The target is a VapC family toxin from Myxococcales, part of a type II toxin-antitoxin system. The binding site is a stretch of helices and loops that mixes aromatic and aliphatic side chains with many acidic ones.

Target sequence: MRLLLDTCALLWFVDDADQLSATARQQLADGDNEVFVSVASYWEIVIKYHKGRLELPCEPDEWFSAAVAEDALLDVEAPDITALHRLGSPGEHKDPFDRLLIATASRLDLAIVTSDVRFAPYGVKVVW

The starting design is a 79-residue minibinder with two helices: EEEIERRIDEIMEEIFDVLVLLQRAFRELRRVRRSPRIRENRREERRTIRRIRRYKRRGIRLYDMYREATRLLERVRAQ

Computed backbone of the complex, before any changes:
Amino acid sequence: MRLLLDTCALLWFVDDADQLSATARQQLADGDNEVFVSVASYWEIVIKYHKGRLELPCEPDEWFSAAVAEDALLDVEAPDITALHRLGSPGEHKDPFDRLLIATASRLDLAIVTSDVRFAPYGVKVVW
Amino acid sequence: EEEIERRIDEIMEEIFDVLVLLQRAFRELRRVRRSPRIRENRREERRTIRRIRRYKRRGIRLYDMYREATRLLERVRAQ
Repeated sequence: MRLLLDTCALLWFVDDADQLSATARQQLADGDNEVFVSVASYWEIVIKYHKGRLELPCEPDEWFSAAVAEDALLDVEAPDITALHRLGSPGEHKDPFDRLLIATASRLDLAIVTSDVRFAPYGVKVVW
Repeated sequence: EEEIERRIDEIMEEIFDVLVLLQRAFRELRRVRRSPRIRENRREERRTIRRIRRYKRRGIRLYDMYREATRLLERVRAQ
């Protein structure tokens, strides 16, 4: 299975946090699965860190570089802007990071590892 | 309402451009850090990190613009 981590799942995976569900943990540990991380998650981490809403042990650029440098984590192509425009504008989902992740997952046929129920209405595969 | 939505789309296009630049810079940083050429790698590594930080600052500014535009759209739709 080809999996795209959302930002929270990435943070919890790197920290080995209890918030990561048993299903998500099992799928991410499965050697037959390919795990991807988007630079959209880097952008979200930077914003939250800059605004004081996220604590990290180091600057976001070093944190993300270390997390993505592992062989199991691959860079994902930047989101296709056309796919982003086609998603429309669901009234309740204004988070640009989530829109970018959804567009990436749609284009590349990835399942998103996320606990956020707001991803389901976009018709992307969700693992949790 | 339509003009605000167009502005949001334009900001998202600029964000996309910054994300492409960041993705390329992170790939370059990974390549440089995996290379066995020590002296040249340190200089290239520093240059790449400076580019990432420049793109990071641009991304922060674009997010602020995005939030301003989306807040305006919310007010217009609530009327």

All structures and binding effects here are computed, and only experiments could confirm them. Each variant mutates the parent, meaning the best design so far.

Problem: What do D17G and G59L do to the starting design?

Solution: Predicted binding is stronger, and this variant becomes the parent. On the binder's second helix, Gly59 offers only a backbone hydrogen bond to the target's Trp43, whereas leucine packs against that ring. Position 17 has no stable contact either way, so the added hydrophobic packing is the likelier cause.

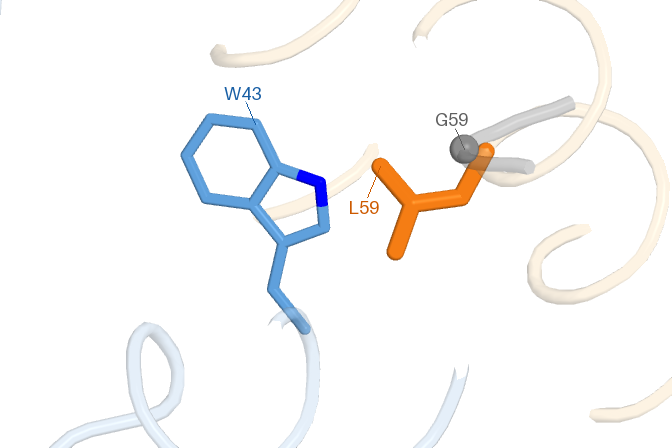
G59L beside the target's Trp43, with the old side chain in gray, the new one in orange and target residues in blue. These views use one predicted model apiece and draw its polar contacts as dashes; some don't hold up in repeat predictions, and the text doesn't count them.

Problem: How does the new parent respond to E5L and K56F?

Solution: Predicted affinity is much lower. The binder's Lys56 packs on the target's Val46 and forms salt bridges with Glu59 and Asp61. Phenylalanine keeps only the packing, and its ring may suit this acidic patch poorly. Position 5 stays off the interface.

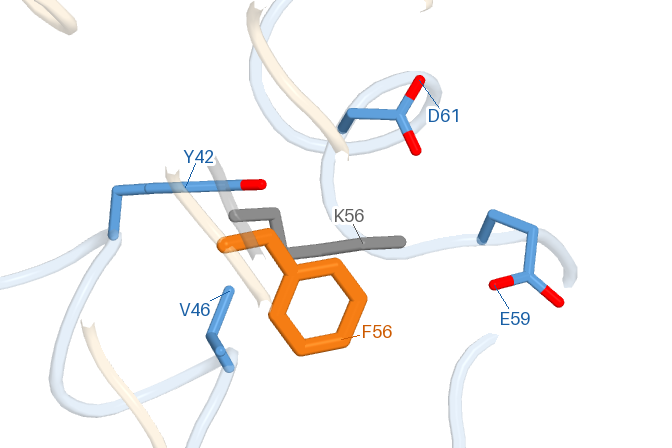
K56F with the target's Tyr42, Val46, Glu59 and Asp61.

Problem: What about M12R with F26L, both on the first helix?

Solution: The variant falls far behind in the prediction, with no reliable binding pose. In the parent, Met12 rests on the target's Leu84 and His85, while Phe26 covers Tyr42, Asp61, Phe64 and Ser65. Adding charge to one packing site or shrinking the other could be responsible.

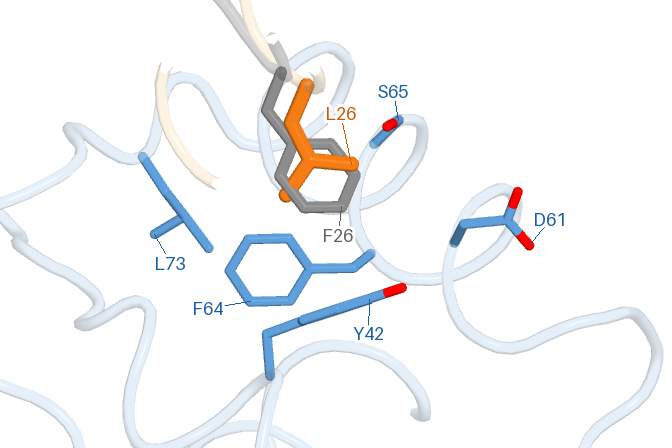
F26L among the target's Tyr42, Asp61, Phe64, Ser65 and Leu73.

Problem: What happens with R34F and L59F?

Solution: This pair is predicted to bind much worse. Binder position 34 trades a salt bridge with the target's Glu70 for packing on Ala69. Phe59 reaches the target's Ile47 as well as Trp43, but binder Met12 and Gln23 lose contacts, so the larger ring may disturb the fit.

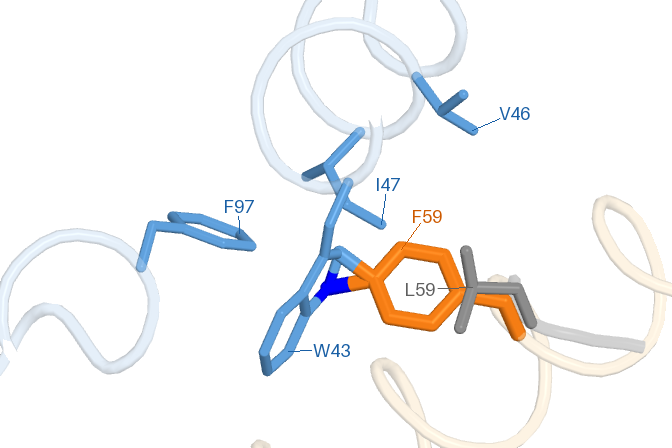
L59F near the target's Trp43, Val46, Ile47 and Phe97.

Problem: Where do F16I, R30E and E40R lead?

Solution: Predicted binding is far weaker, and the binder shifts. Its residue 16 moves from the target's Ile81 to Leu84 and Leu100. Glu30 loses the arginine's hydrogen bond to the target's Val68 backbone and its packing on Ala69 and Glu70, where a negative charge is plausibly unwelcome. Position 40 makes no lasting contact.

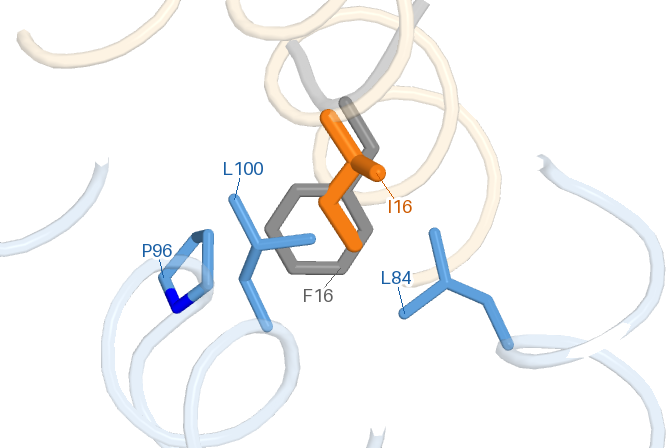
F16I, with the designs superimposed, by the target's Leu84, Pro96 and Leu100.

Problem: What is the effect of F26S and I60T?

Solution: Predicted affinity drops sharply, and the binder docks differently. Phe26 gives up its aromatic patch, and Ile60 its packing on the target's Val46 and His50. Serine and threonine only graze the target, probably being too small and polar to replace them.

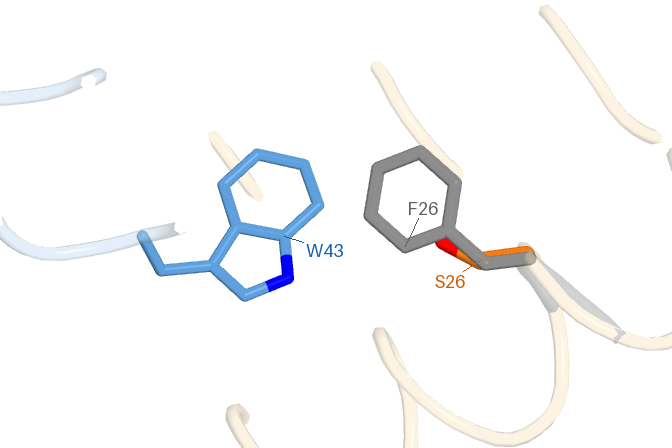
F26S, with the designs superimposed, and the target's Trp43.

Problem: How do R30K, R53L and L59I fare?

Solution: They come out far behind in the prediction, in a different pose. Lys30 keeps the arginine's charge but none of its contacts, and Leu53 cannot form Arg53's salt bridge to the target's Asp61. Ile59 still packs on the target's Trp43. Any of the three could contribute.

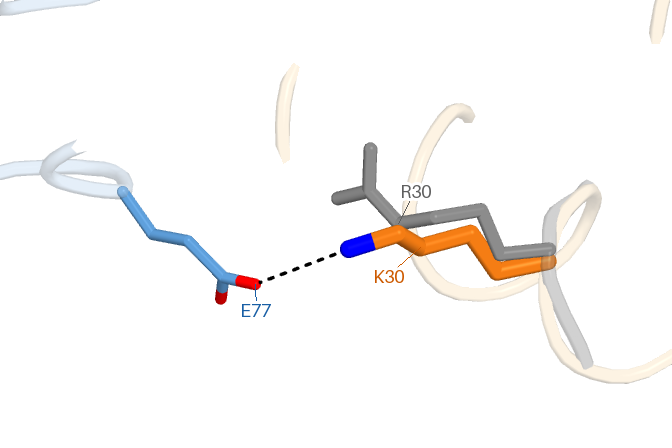
R30K, with the designs superimposed, and the target's Glu77.

Problem: What follows from I52R, I60N and Y66L on the second helix?

Solution: Predicted binding is much weaker, and no convincing pose emerges. The parent's Ile52 packs on the target's Asp61, Ile60 on Val46 and His50, and Tyr66 on Pro96. All three contacts are altered at once, so the cause stays open.

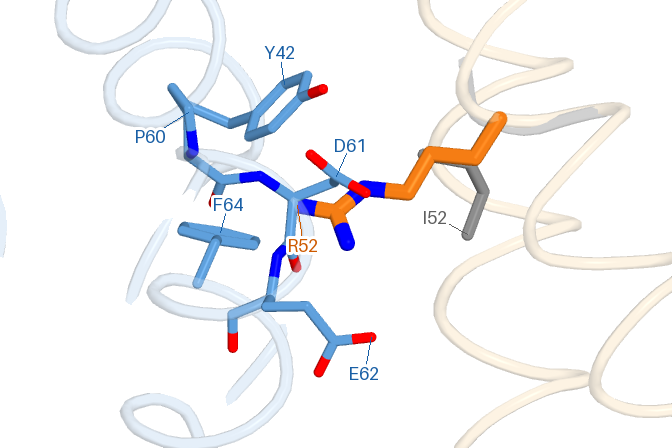
I52R, laid onto the parent's pose, with the target's Tyr42, Pro60, Asp61, Glu62 and Phe64.

Problem: And I49N, L59W and I60N together?

Solution: The variant is predicted to bind far worse, and its placement is uncertain. The parent's Ile49 only brushes the target's Glu62, which makes the other two mutations likelier causes. Tryptophan may crowd the target's Trp43, while asparagine puts a polar amide where isoleucine met Val46.

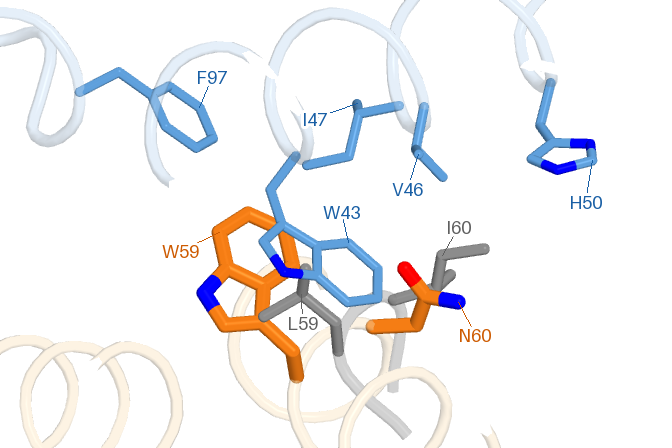
L59W and I60N with the target's Trp43, Val46, Ile47, His50 and Phe97.

Problem: What do F16H and K56W bring?

Solution: Predicted affinity is far lower. Binder His16 keeps the contact with the target's Ile81 and adds Ala78. Trp56 packs on the target's Val46 and Pro60 but forms neither of lysine's salt bridges, again leaving a bulky ring by the acidic patch.

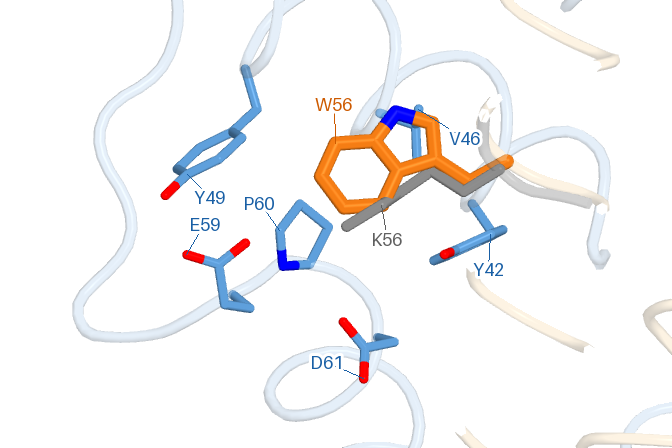
K56W among the target's Tyr42, Val46, Tyr49, Glu59, Pro60 and Asp61.

Problem: How does the parent take F26Y, R53N and Y63E?

Solution: Predicted binding weakens greatly as the pose shifts. Binder Tyr26 and Asn53 hold no stable contacts. Glu63 forms a salt bridge with the target's Lys51 and stays on Ile47, but loses tyrosine's packing on Trp43, Pro96 and Phe97. The new charge pair seems too little to repay these losses.

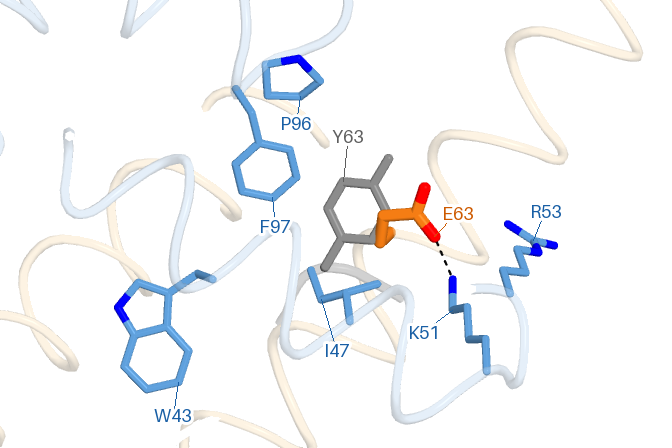
Y63E with the target's Trp43, Ile47, Lys51, Arg53, Pro96 and Phe97.

Problem: What comes of Q23F, R27D and K56A?

Solution: Predicted affinity is about unchanged, and the parent stays. Binder Phe23 replaces hydrogen bonds to the target's Asp75 and Val76 with wider packing that includes Glu77. Asp27 loses arginine's bonds to the target's Leu73 and Asp75, and Ala56 packs on Tyr42 and Val46. Lys56's salt bridges thus look dispensable here, so bulk may be what hurt the aromatic replacements.

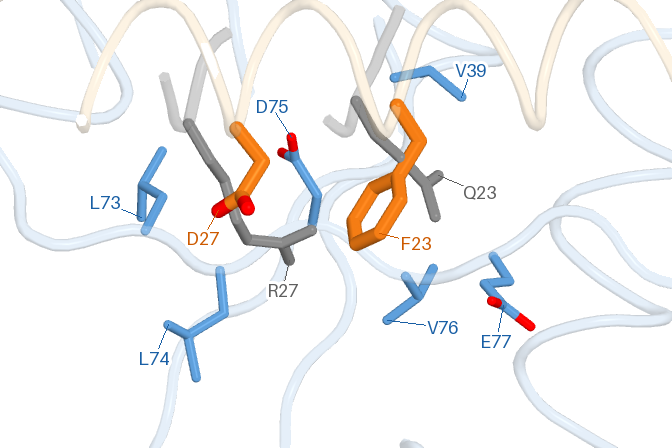
Q23F and R27D beside the target's Val39 and its Leu73 to Glu77 stretch.

Problem: What do E13R and L29I do?

Solution: The variant is about level with the parent in the prediction and is not kept. Binder position 13 loses faint contacts with the target's Ile81 and His85, and position 29 skims Ser65 either way. Both appear peripheral.

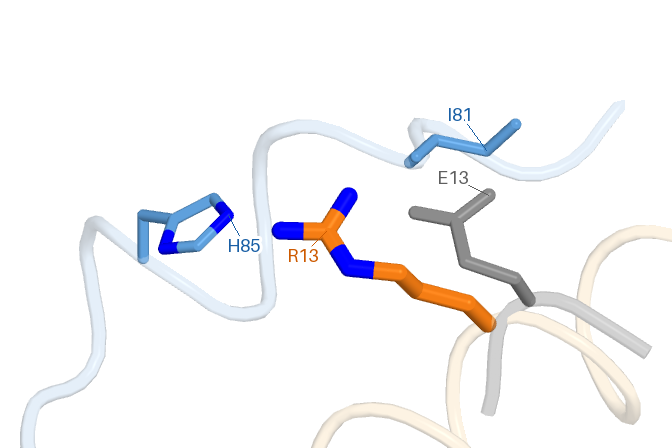
E13R near the target's Ile81 and His85.

Problem: What about F26K, R30Y and L59V?

Solution: The result is predicted to bind much worse, without a dependable pose. Lysine puts a charge where the binder's Phe26 met the target's Tyr42 and Phe64. Tyrosine replaces the arginine bonded to the target's Val68 backbone, and valine offers Trp43 a shorter side chain. Each could matter.

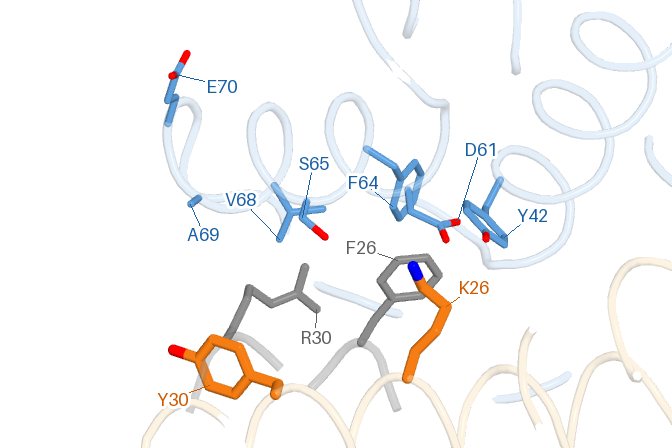
F26K and R30Y with the target's Tyr42, Asp61, Phe64, Ser65, Val68, Ala69 and Glu70.

Problem: How do F16I, V20Q and Y63H work together?

Solution: Predicted affinity is higher, making this the new parent. Binder His63 gives up the target's Pro96 but still packs on Trp43, Ile47 and Phe97, and adds a hydrogen bond to Trp43. Ile16 extends from the target's Ile81 to Asp80 and Leu100, while Gln20 lightly touches Ala78 and Pro79. The credit cannot be divided, but F16I's earlier poor showing may have come from its companion mutations.

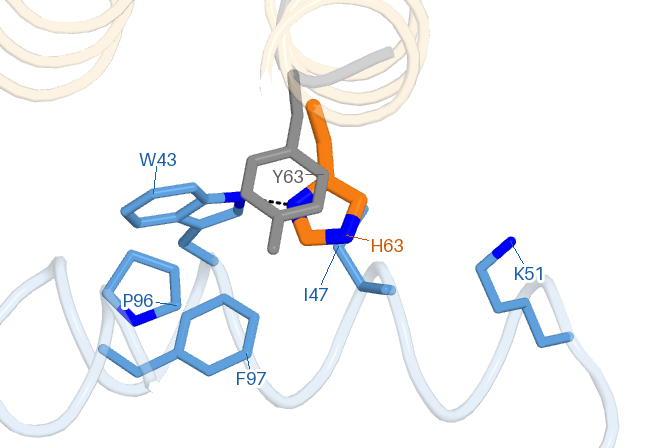
Y63H with the target's Trp43, Ile47, Lys51, Pro96 and Phe97.

Problem: What do E5L, E13R and L72A do to this parent?

Solution: Predicted binding is essentially the same, so the parent is retained. Binder Arg13 packs on the target's Ile81, which glutamate only grazed, while positions 5 and 72 stay clear of the target. This points to K56F as the likelier problem in the earlier E5L variant.

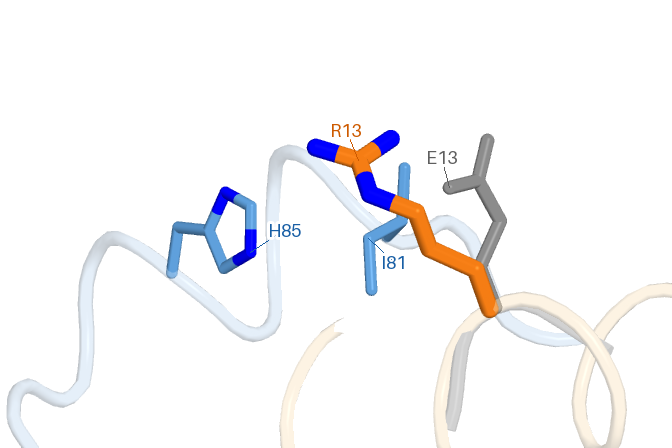
E13R beside the target's Ile81 and His85.

Problem: What happens with R33F, L59M and Y66F?

Solution: The variant comes out behind in the prediction. Binder Phe33 packs on the target's Ala69, forfeiting arginine's salt bridge to Glu62 and hydrogen bond to Ser65. Met59 keeps the target's Trp43 but loses Tyr42, and Phe66 still meets Pro96. The lost polar bonds and packing may both count.

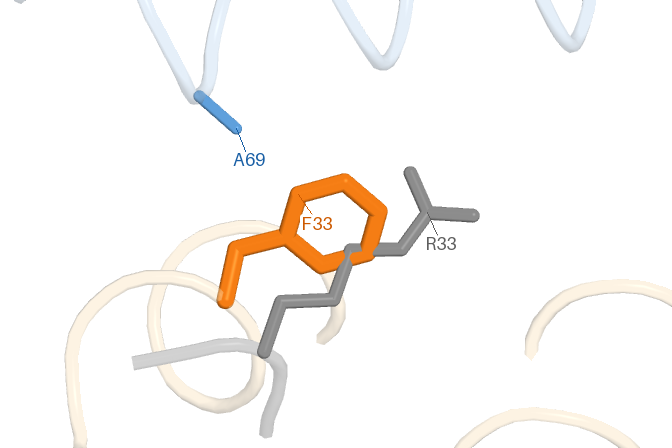
R33F, with the designs superimposed, and the target's Ala69.

The best design carries F16I, D17G, V20Q, G59L and Y63H. It is predicted to bind far better than the start, with a confidently modelled interface.

Final sequence: EEEIERRIDEIMEEIIGVLQLLQRAFRELRRVRRSPRIRENRREERRTIRRIRRYKRRLIRLHDMYREATRLLERVRAQ

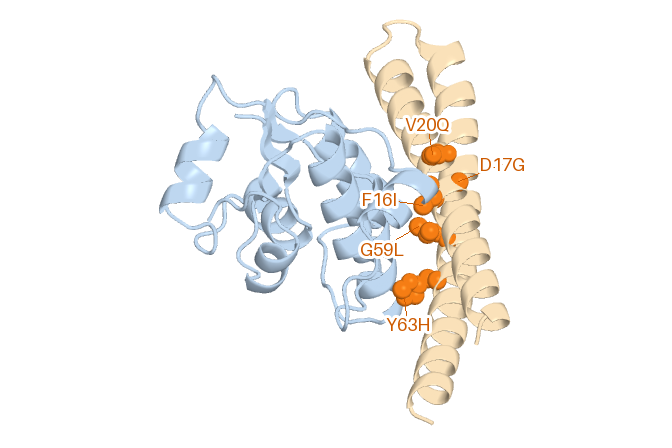
The final complex, with the target in pale blue, the binder in pale orange and side chains that differ from the start as orange spheres.

The predictions favor a binder that surrounds the target's Tyr42 and Trp43 with nonpolar side chains: Met12, Ile15, Leu19, Leu22, Phe26 and Leu59. His63 adds packing and a hydrogen bond to that tryptophan. Binder Ile60 covers the target's Val46 and His50, and Ile16 covers Ile81 and Leu100. Along the acidic edge, the favored design has arginines at 30, 33 and 34, reaching the target's Val68 backbone, Glu62 and Asp71. Binder positions 5, 13, 29 and 72 appear tolerant.

The predictions argue against replacing Phe26 or Leu59, even with similar residues, and against polar side chains at 60 or bulky aromatics at 56. These lessons all come from combined mutations, so each is an inference about its position.